Our target is adenosylcobinamide kinase from Bacillaceae: MARIIFISGGVRSGKSRLAEKLAIDRAYYHGKHLHYIATAQPSDKEMMLRIQHHQKQRQESGKKWMTWEQPRKVHQLATHFSSNDIILLDCLTTLLNNEFFYENRWSDYEFQQQIYANLVQGIKELSSKVDTLILVSNEIFHDVISDEPLVLVYGKMLGRLHQKIVKLADEAYLVDAGCLIQMKGGEEYERLNGRWNRL

Our starting binder is this nanobody, numbered sequentially along its chain: QLQLVESGGGLVQPGGSLRLSCEASGFIFGIIFTNWYRQAPGKQRELVAFIVSPGKIHYADSVKGRFTISRDNAKNTVYLQMNSLRPEDTAIYYCVTLQHQERGFALYWGKGTPVTVSS

Structure prediction before any mutation:
Amino acid sequence: MARIIFISGGVRSGKSRLAEKLAIDRAYYHGKHLHYIATAQPSDKEMMLRIQHHQKQRQESGKKWMTWEQPRKVHQLATHFSSNDIILLDCLTTLLNNEFFYENRWSDYEFQQQIYANLVQGIKELSSKVDTLILVSNEIFHDVISDEPLVLVYGKMLGRLHQKIVKLADEAYLVDAGCLIQMKGGEEYERLNGRWNRL
Amino acid sequence: QLQLVESGGGLVQPGGSLRLSCEASGFIFGIIFTNWYRQAPGKQRELVAFIVSPGKIHYADSVKGRFTISRDNAKNTVYLQMNSLRPEDTAIYYCVTLQHQERGFALYWGKGTPVTVSS
Repeated sequence: MARIIFISGGVRSGKSRLAEKLAIDRAYYHGKHLHYIATAQPSDKEMMLRIQHHQKQRQESGKKWMTWEQPRKVHQLATHFSSNDIILLDCLTTLLNNEFFYENRWSDYEFQQQIYANLVQGIKELSSKVDTLILVSNEIFHDVISDEPLVLVYGKMLGRLHQKIVKLADEAYLVDAGCLIQMKGGEEYERLNGRWNRL
Repeated sequence: QLQLVESGGGLVQPGGSLRLSCEASGFIFGIIFTNWYRQAPGKQRELVAFIVSPGKIHYADSVKGRFTISRDNAKNTVYLQMNSLRPEDTAIYYCVTLQHQERGFALYWGKGTPVTVSS
């Protein structure tokens, strides 16, 4: 059965590095091939430096990574994979941004539902093809609430997506201060990830 | 901390133009979007325009075709070019940035730059 691992953490938490180490360890123990799906695009100098840094880390790992640059429509890659593969998708937050803001329809409720459904289905399709799908995303706080419509809609979309991915995942981790903290299941984890979608 | 400084506001006649600037400085981690909001006296704050990383642009219906948002990545500056200004555009204009942090994301506001459109 295909395995989904969800890893969340803040910027500079070390989540990408720890996800890469997890992917490498699983590939070694299971004899699998490593694939990296990059969803980030260079949008400013800071982002460009981050992209270059992560590329360099993967090169210095000594492992053969196959890299796929796919800002949107990650499901289209599914035909390239098999049960011999482990995918690290970095990151789900950027994928949402790329898909949701591609058109000027962010305030349209039916569009919001279509983007959500398409993202979930694409993740399911990828996971069905591979041994393991590792998803990296940014952490959502309890206290980041705004009544600004764009911020509210964005946060609800990301929160709803995270809730669904945690439900689909076999393992879920929070990265805090460079450490993986296992968070799958439990009442507290659902409260932390669910607040954007509370009624 | 990320800091935002708006500039370019002032008094202008109807039909005139202004260019607002929003310069970001300090710790810039992962900007999701930068917004221009405005608030007229006694009214609720409204979204005017935003630019999303990696560069998609959106406008409120009330300003489409008159306002243009743009970004200079080298200067960490977002601009709002306001043309064909009307008295109803009179407001304090705020630059607002949403960025990812070490935990979650945070919203940063500039102090605002006043725009008055009047004869």

Every structure and binding change here is a computational prediction, not a measurement.

## Trial 1: Glu102 to Gln

We begin in the binder's CDR3, changing Glu102, which makes a backbone hydrogen bond with target Gly10, to Gln. The short version: essentially no change in predicted binding.

Gln102 only grazes target Gly10, Val11 and Glu139, and binder Phe33 loses contact with target Tyr154. The charge seems dispensable, but without a gain we keep Glu.

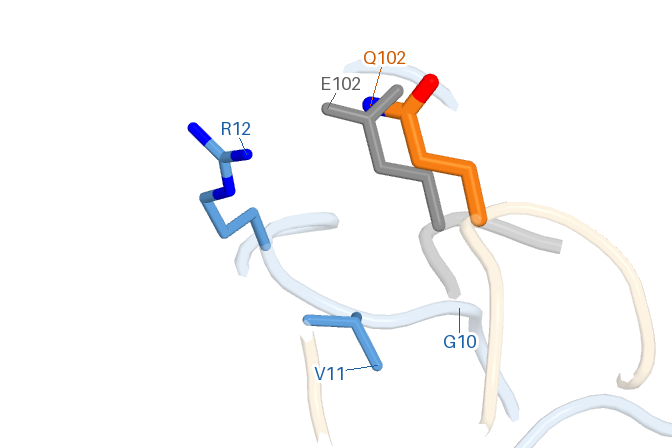
Glu102 (gray) to Gln (orange), with target Gly10, Val11 and Arg12 in blue. These views use one predicted model apiece and draw its polar contacts as dashes; the description keeps to bonds found in a majority of the models.

## Trial 2: Ser53 to Leu

In CDR2, Ser53 has no consistent target contact. Given Leu here, we expect binding to fall short of the best design so far.

The variant cannot be placed reliably on the target. Perhaps the larger side chain crowds the loop, but we have no contacts to confirm that.

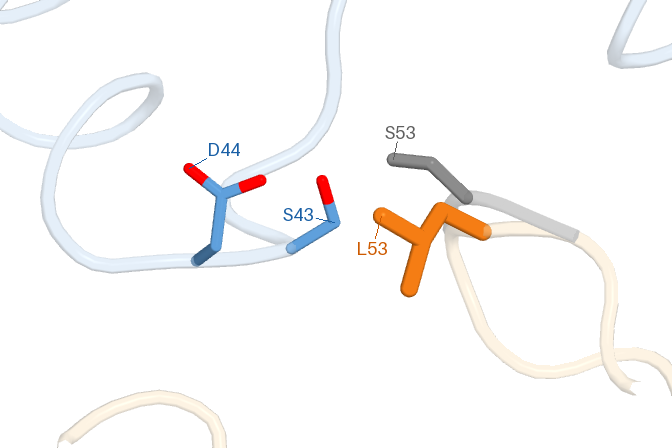
Ser53 to Leu, with target Ser43 and Asp44.

## Trial 3: Phe50 to Val

Phe50 in CDR2 rests against target Phe101, Trp106 and Leu150. What Val does here, the prediction says, is reduce binding.

No dependable binding geometry emerges. Valine is probably too small to cover this hydrophobic patch.

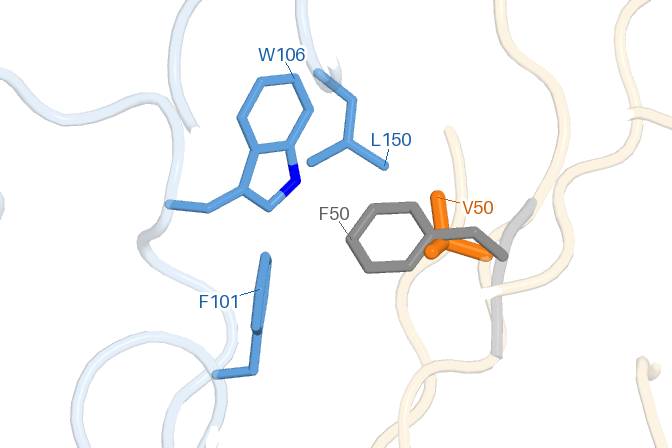
Phe50 to Val, overlaid on the earlier pose, with target Phe101, Trp106 and Leu150.

## Trial 4: His58 to Arg

His58, also in CDR2, lies against target Asn104 and hydrogen-bonds to it. The short version for Arg: binding is predicted to be worse.

The modelled complex is uncertain. A long, flexible arginine may be unable to reproduce the compact ring's fit.

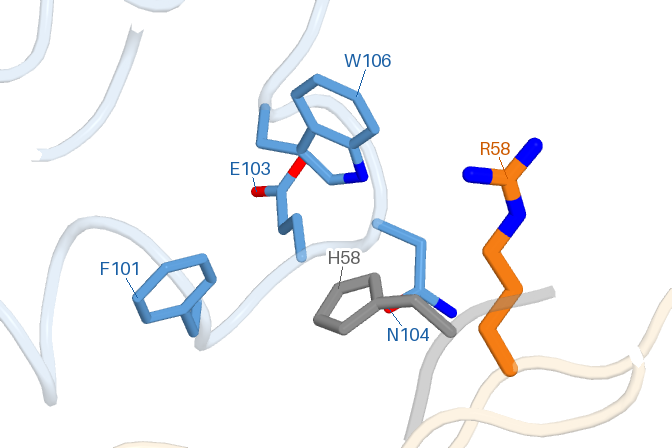
His58 to Arg, with target Phe101, Glu103, Asn104 and Trp106.

## Trial 5: Phe29 to Glu

Still on the starting design, we turn to CDR1, where Phe29 touches target Val11 and Arg12. With Glu here, the variant is expected to bind better, and we carry it forward.

Glu29 keeps the Val11 contact and forms a salt bridge with Arg12, while binder Phe27 settles against both. Binder Arg103 also gains contact with target His142. We plausibly gain a charge pair while another ring takes over the packing.

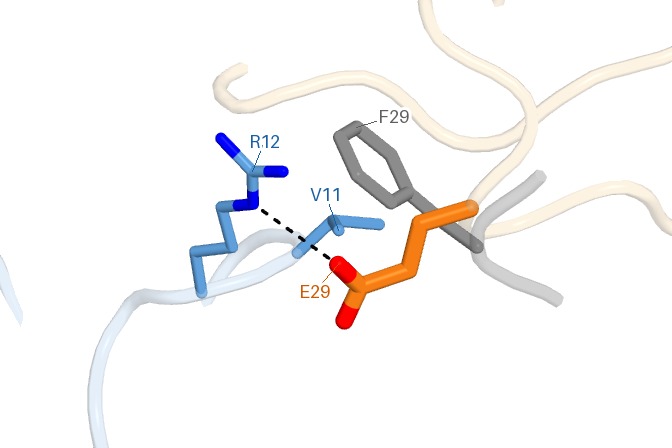
Phe29 to Glu, with target Val11 and Arg12.

## Trial 6: Pro54 to Asn

Pro54 in CDR2 sits against target Gln41, and its backbone hydrogen-bonds to target Ser43. What Asn does to predicted binding is improve it greatly, so it joins Glu29 in the best design so far.

Asn54 still touches Gln41 and now hydrogen-bonds to both it and target Asn98. An amide can donate and accept hydrogen bonds, which probably suits this polar spot better than proline's ring.

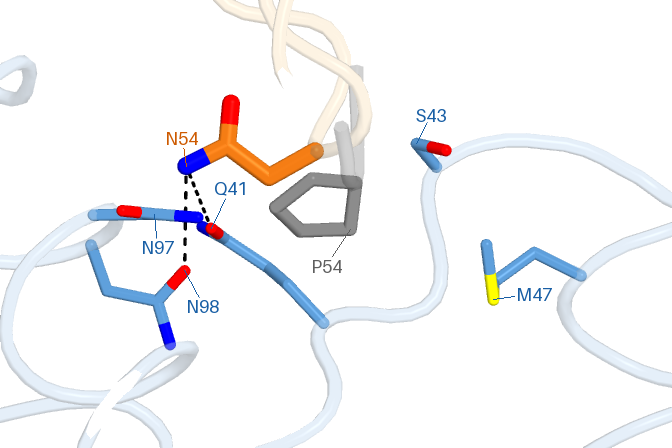
Pro54 to Asn, with target Gln41, Ser43, Asn97 and Asn98.

## Trial 7: Gly104 to Ala

Gly104 in CDR3 uses its backbone to hydrogen-bond with target Glu139. For Ala, in short: binding is predicted to be much worse.

Ala104 touches target His142 but gives up the bonding to Glu139. Hydrogen bonds from binder Gln101 to target Val11 and binder Asn54 to target Gln41 also disappear. The loop may need glycine's small size or flexibility to line up its backbone.

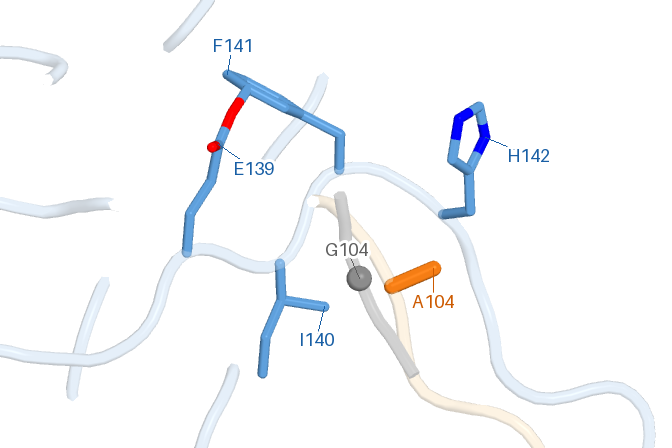
Gly104 to Ala, with target Glu139 through His142.

## Trial 8: Glu29 to Leu

Back to Glu29, which touches target Val11 and pairs with target Arg12. Given Leu, the variant is expected to trail the best design so far in binding.

Leucine contacts both residues but cannot form a salt bridge. Since Phe and Leu both lose to Glu, the negative charge appears to be what matters.

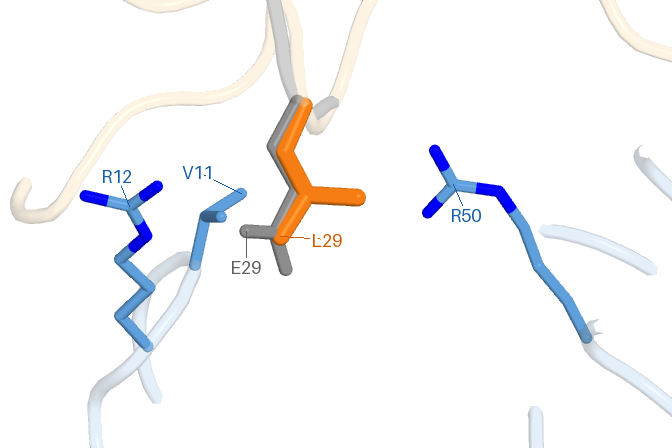
Glu29 to Leu, with target Val11, Arg12 and Arg50.

## Trial 9: Phe33 to Ile

Phe33 in CDR1 nestles among target Phe101, Leu150, Val151 and Tyr154. What Ile does is sharply reduce predicted binding.

Ile33 reaches only Phe101 and Leu150. Binder His100 picks up Tyr154, but hydrogen bonds from binder Asn54 to target Gln41 and binder Gly104 to target Glu139 are lost. Being hydrophobic is apparently not enough without the ring's reach.

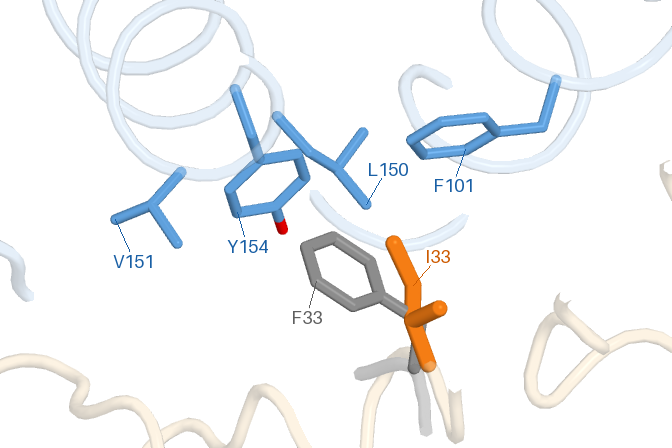
Phe33 to Ile, with target Phe101, Leu150, Val151 and Tyr154.

## Trial 10: Arg103 to Ser

Arg103 in CDR3 leans on target His142 and forms a salt bridge with target Asp176. The short version for Ser: binding is predicted to be weaker.

Ser103 hydrogen-bonds to target Glu139 instead, and binder Lys56 gains a bond to the backbone of target Tyr102. These presumably fail to make up for arginine's lost contacts.

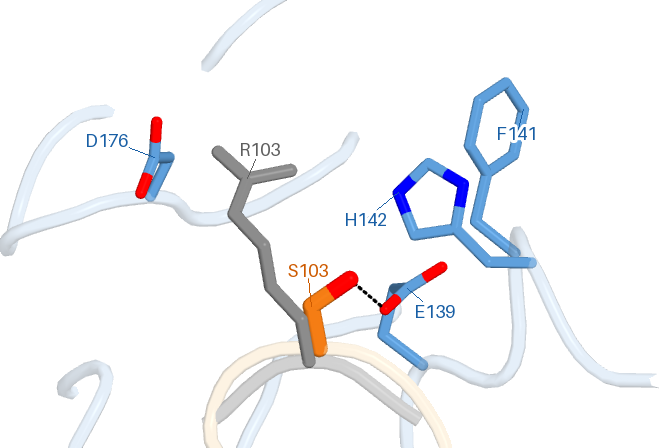
Arg103 to Ser, with target Glu139, His142 and Asp176.

## Trial 11: Gly55 to Pro

Gly55 in CDR2 just brushes target Ser43. Given Pro, we expect binding below that of the best design so far.

Pro55 packs against Ser43, and binder Lys56 gains target Phe101. However, binder Asn54 trades its hydrogen bond with target Gln41 for one to the backbone of Asn97. Proline's rigidity may bend the loop out of its preferred shape.

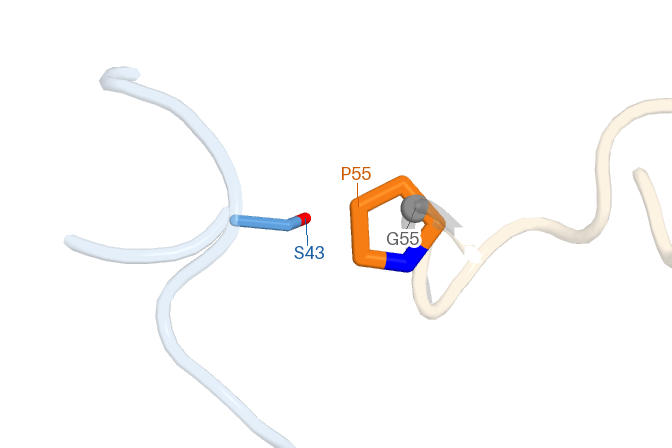
Gly55 to Pro, with target Ser43.

## Trial 12: Phe33 to Asp

We return to Phe33 and its target partners Phe101, Leu150, Val151 and Tyr154. What Asp does to computed binding is weaken it greatly.

The prediction settles on no trustworthy arrangement. Burying a short, charged side chain among hydrophobic ones is probably costly, and together with Ile, this argues for a large nonpolar ring.

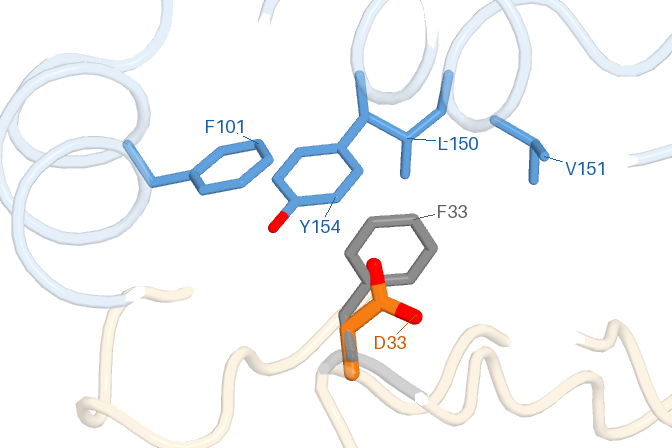
Phe33 to Asp, overlaid on the earlier pose, with target Phe101, Leu150, Val151 and Tyr154.

## Trial 13: Arg103 to Thr

Now Thr replaces Arg103, the partner of target His142 and Asp176. In brief: binding is expected to be worse.

Thr103 only skims target Glu139. Binder Lys56 gains target Phe101, while binder Asn54 loses its bond to target Gln41. Like serine, threonine lacks the length and charge to pair with Asp176, which may explain both results.

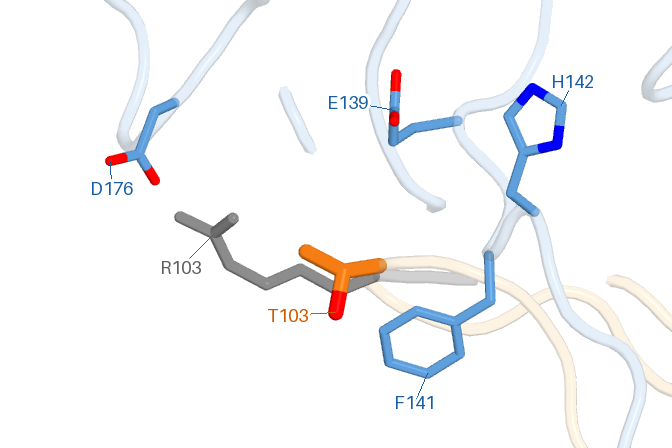
Arg103 to Thr, with target Glu139, His142 and Asp176.

## Trial 14: Phe105 to Met

Phe105 in CDR3 lies against target Ile140 and Val144. Given Met, the variant is expected to surpass the best design so far in binding, and we keep the mutation.

Met105 retains only Ile140, so the contacts do not explain the gain. A flexible side chain might simply fit with less strain.

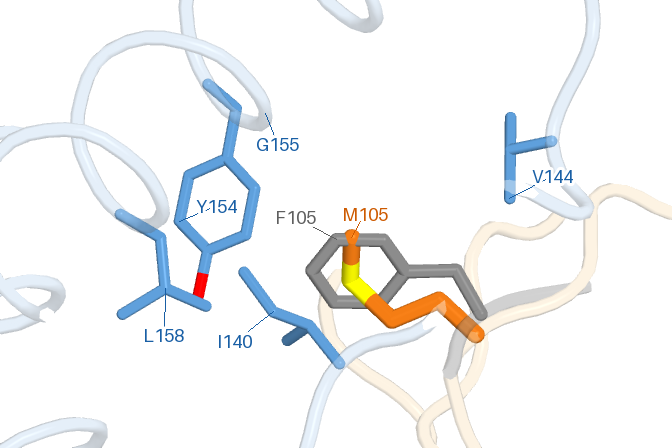
Phe105 to Met, with target Ile140, Val144, Tyr154 and Leu158.

## Trial 15: Leu107 to Glu

Leu107 in CDR3 touches target Val151. What Glu does to predicted binding is essentially nothing, so Leu stays.

Glu107 hydrogen-bonds to target Ser146, and binder Met105 gains contact with target Tyr154. These may roughly offset the lost packing.

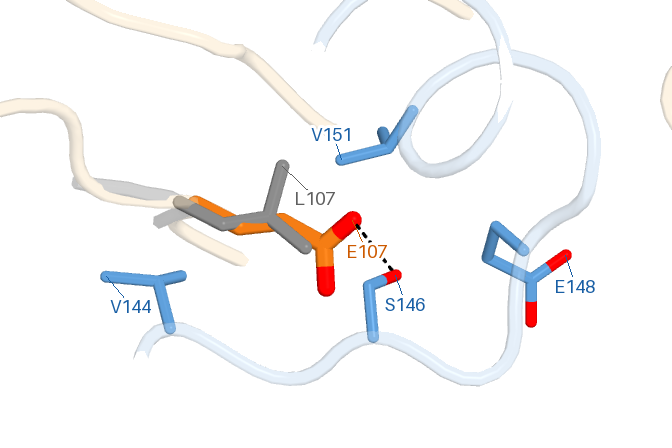
Leu107 to Glu, with target Val144, Ser146, Glu148 and Val151.

## What this target wants

Our best design overall combines Phe29 to Glu, Pro54 to Asn and Phe105 to Met. Its interface is confidently modelled, and it is predicted to bind far better than the start: QLQLVESGGGLVQPGGSLRLSCEASGFIEGIIFTNWYRQAPGKQRELVAFIVSNGKIHYADSVKGRFTISRDNAKNTVYLQMNSLRPEDTAIYYCVTLQHQERGMALYWGKGTPVTVSS

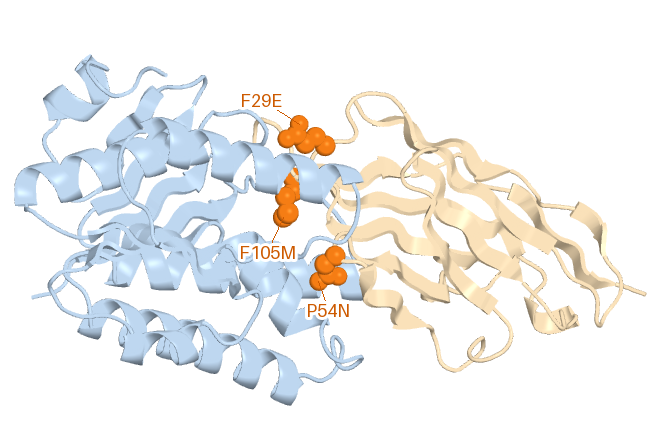
The final complex, with the target pale blue, the binder pale orange, and Glu29, Asn54 and Met105 as orange spheres.

So what should you take away? The predictions favor aromatic rings at binder positions 33 and 50, covering the target's hydrophobic patch around Phe101 and Leu150. Around that core they favor matched polar partners: Glu29 for target Arg12, Arg103 for target Asp176, Asn54 for target Asn98, and His58 for target Asn104. Flexible Met is preferred to Phe at binder position 105, while positions 102 and 107 tolerate the mutations tried.

On the binder, the predictions advise against shrinking the aromatic anchors, putting an acid at 33, removing either of those salt bridges, or placing Leu at 53 or Arg at 58. They also favor leaving Gly55 and especially Gly104 alone, probably so that the loops can follow the target's surface.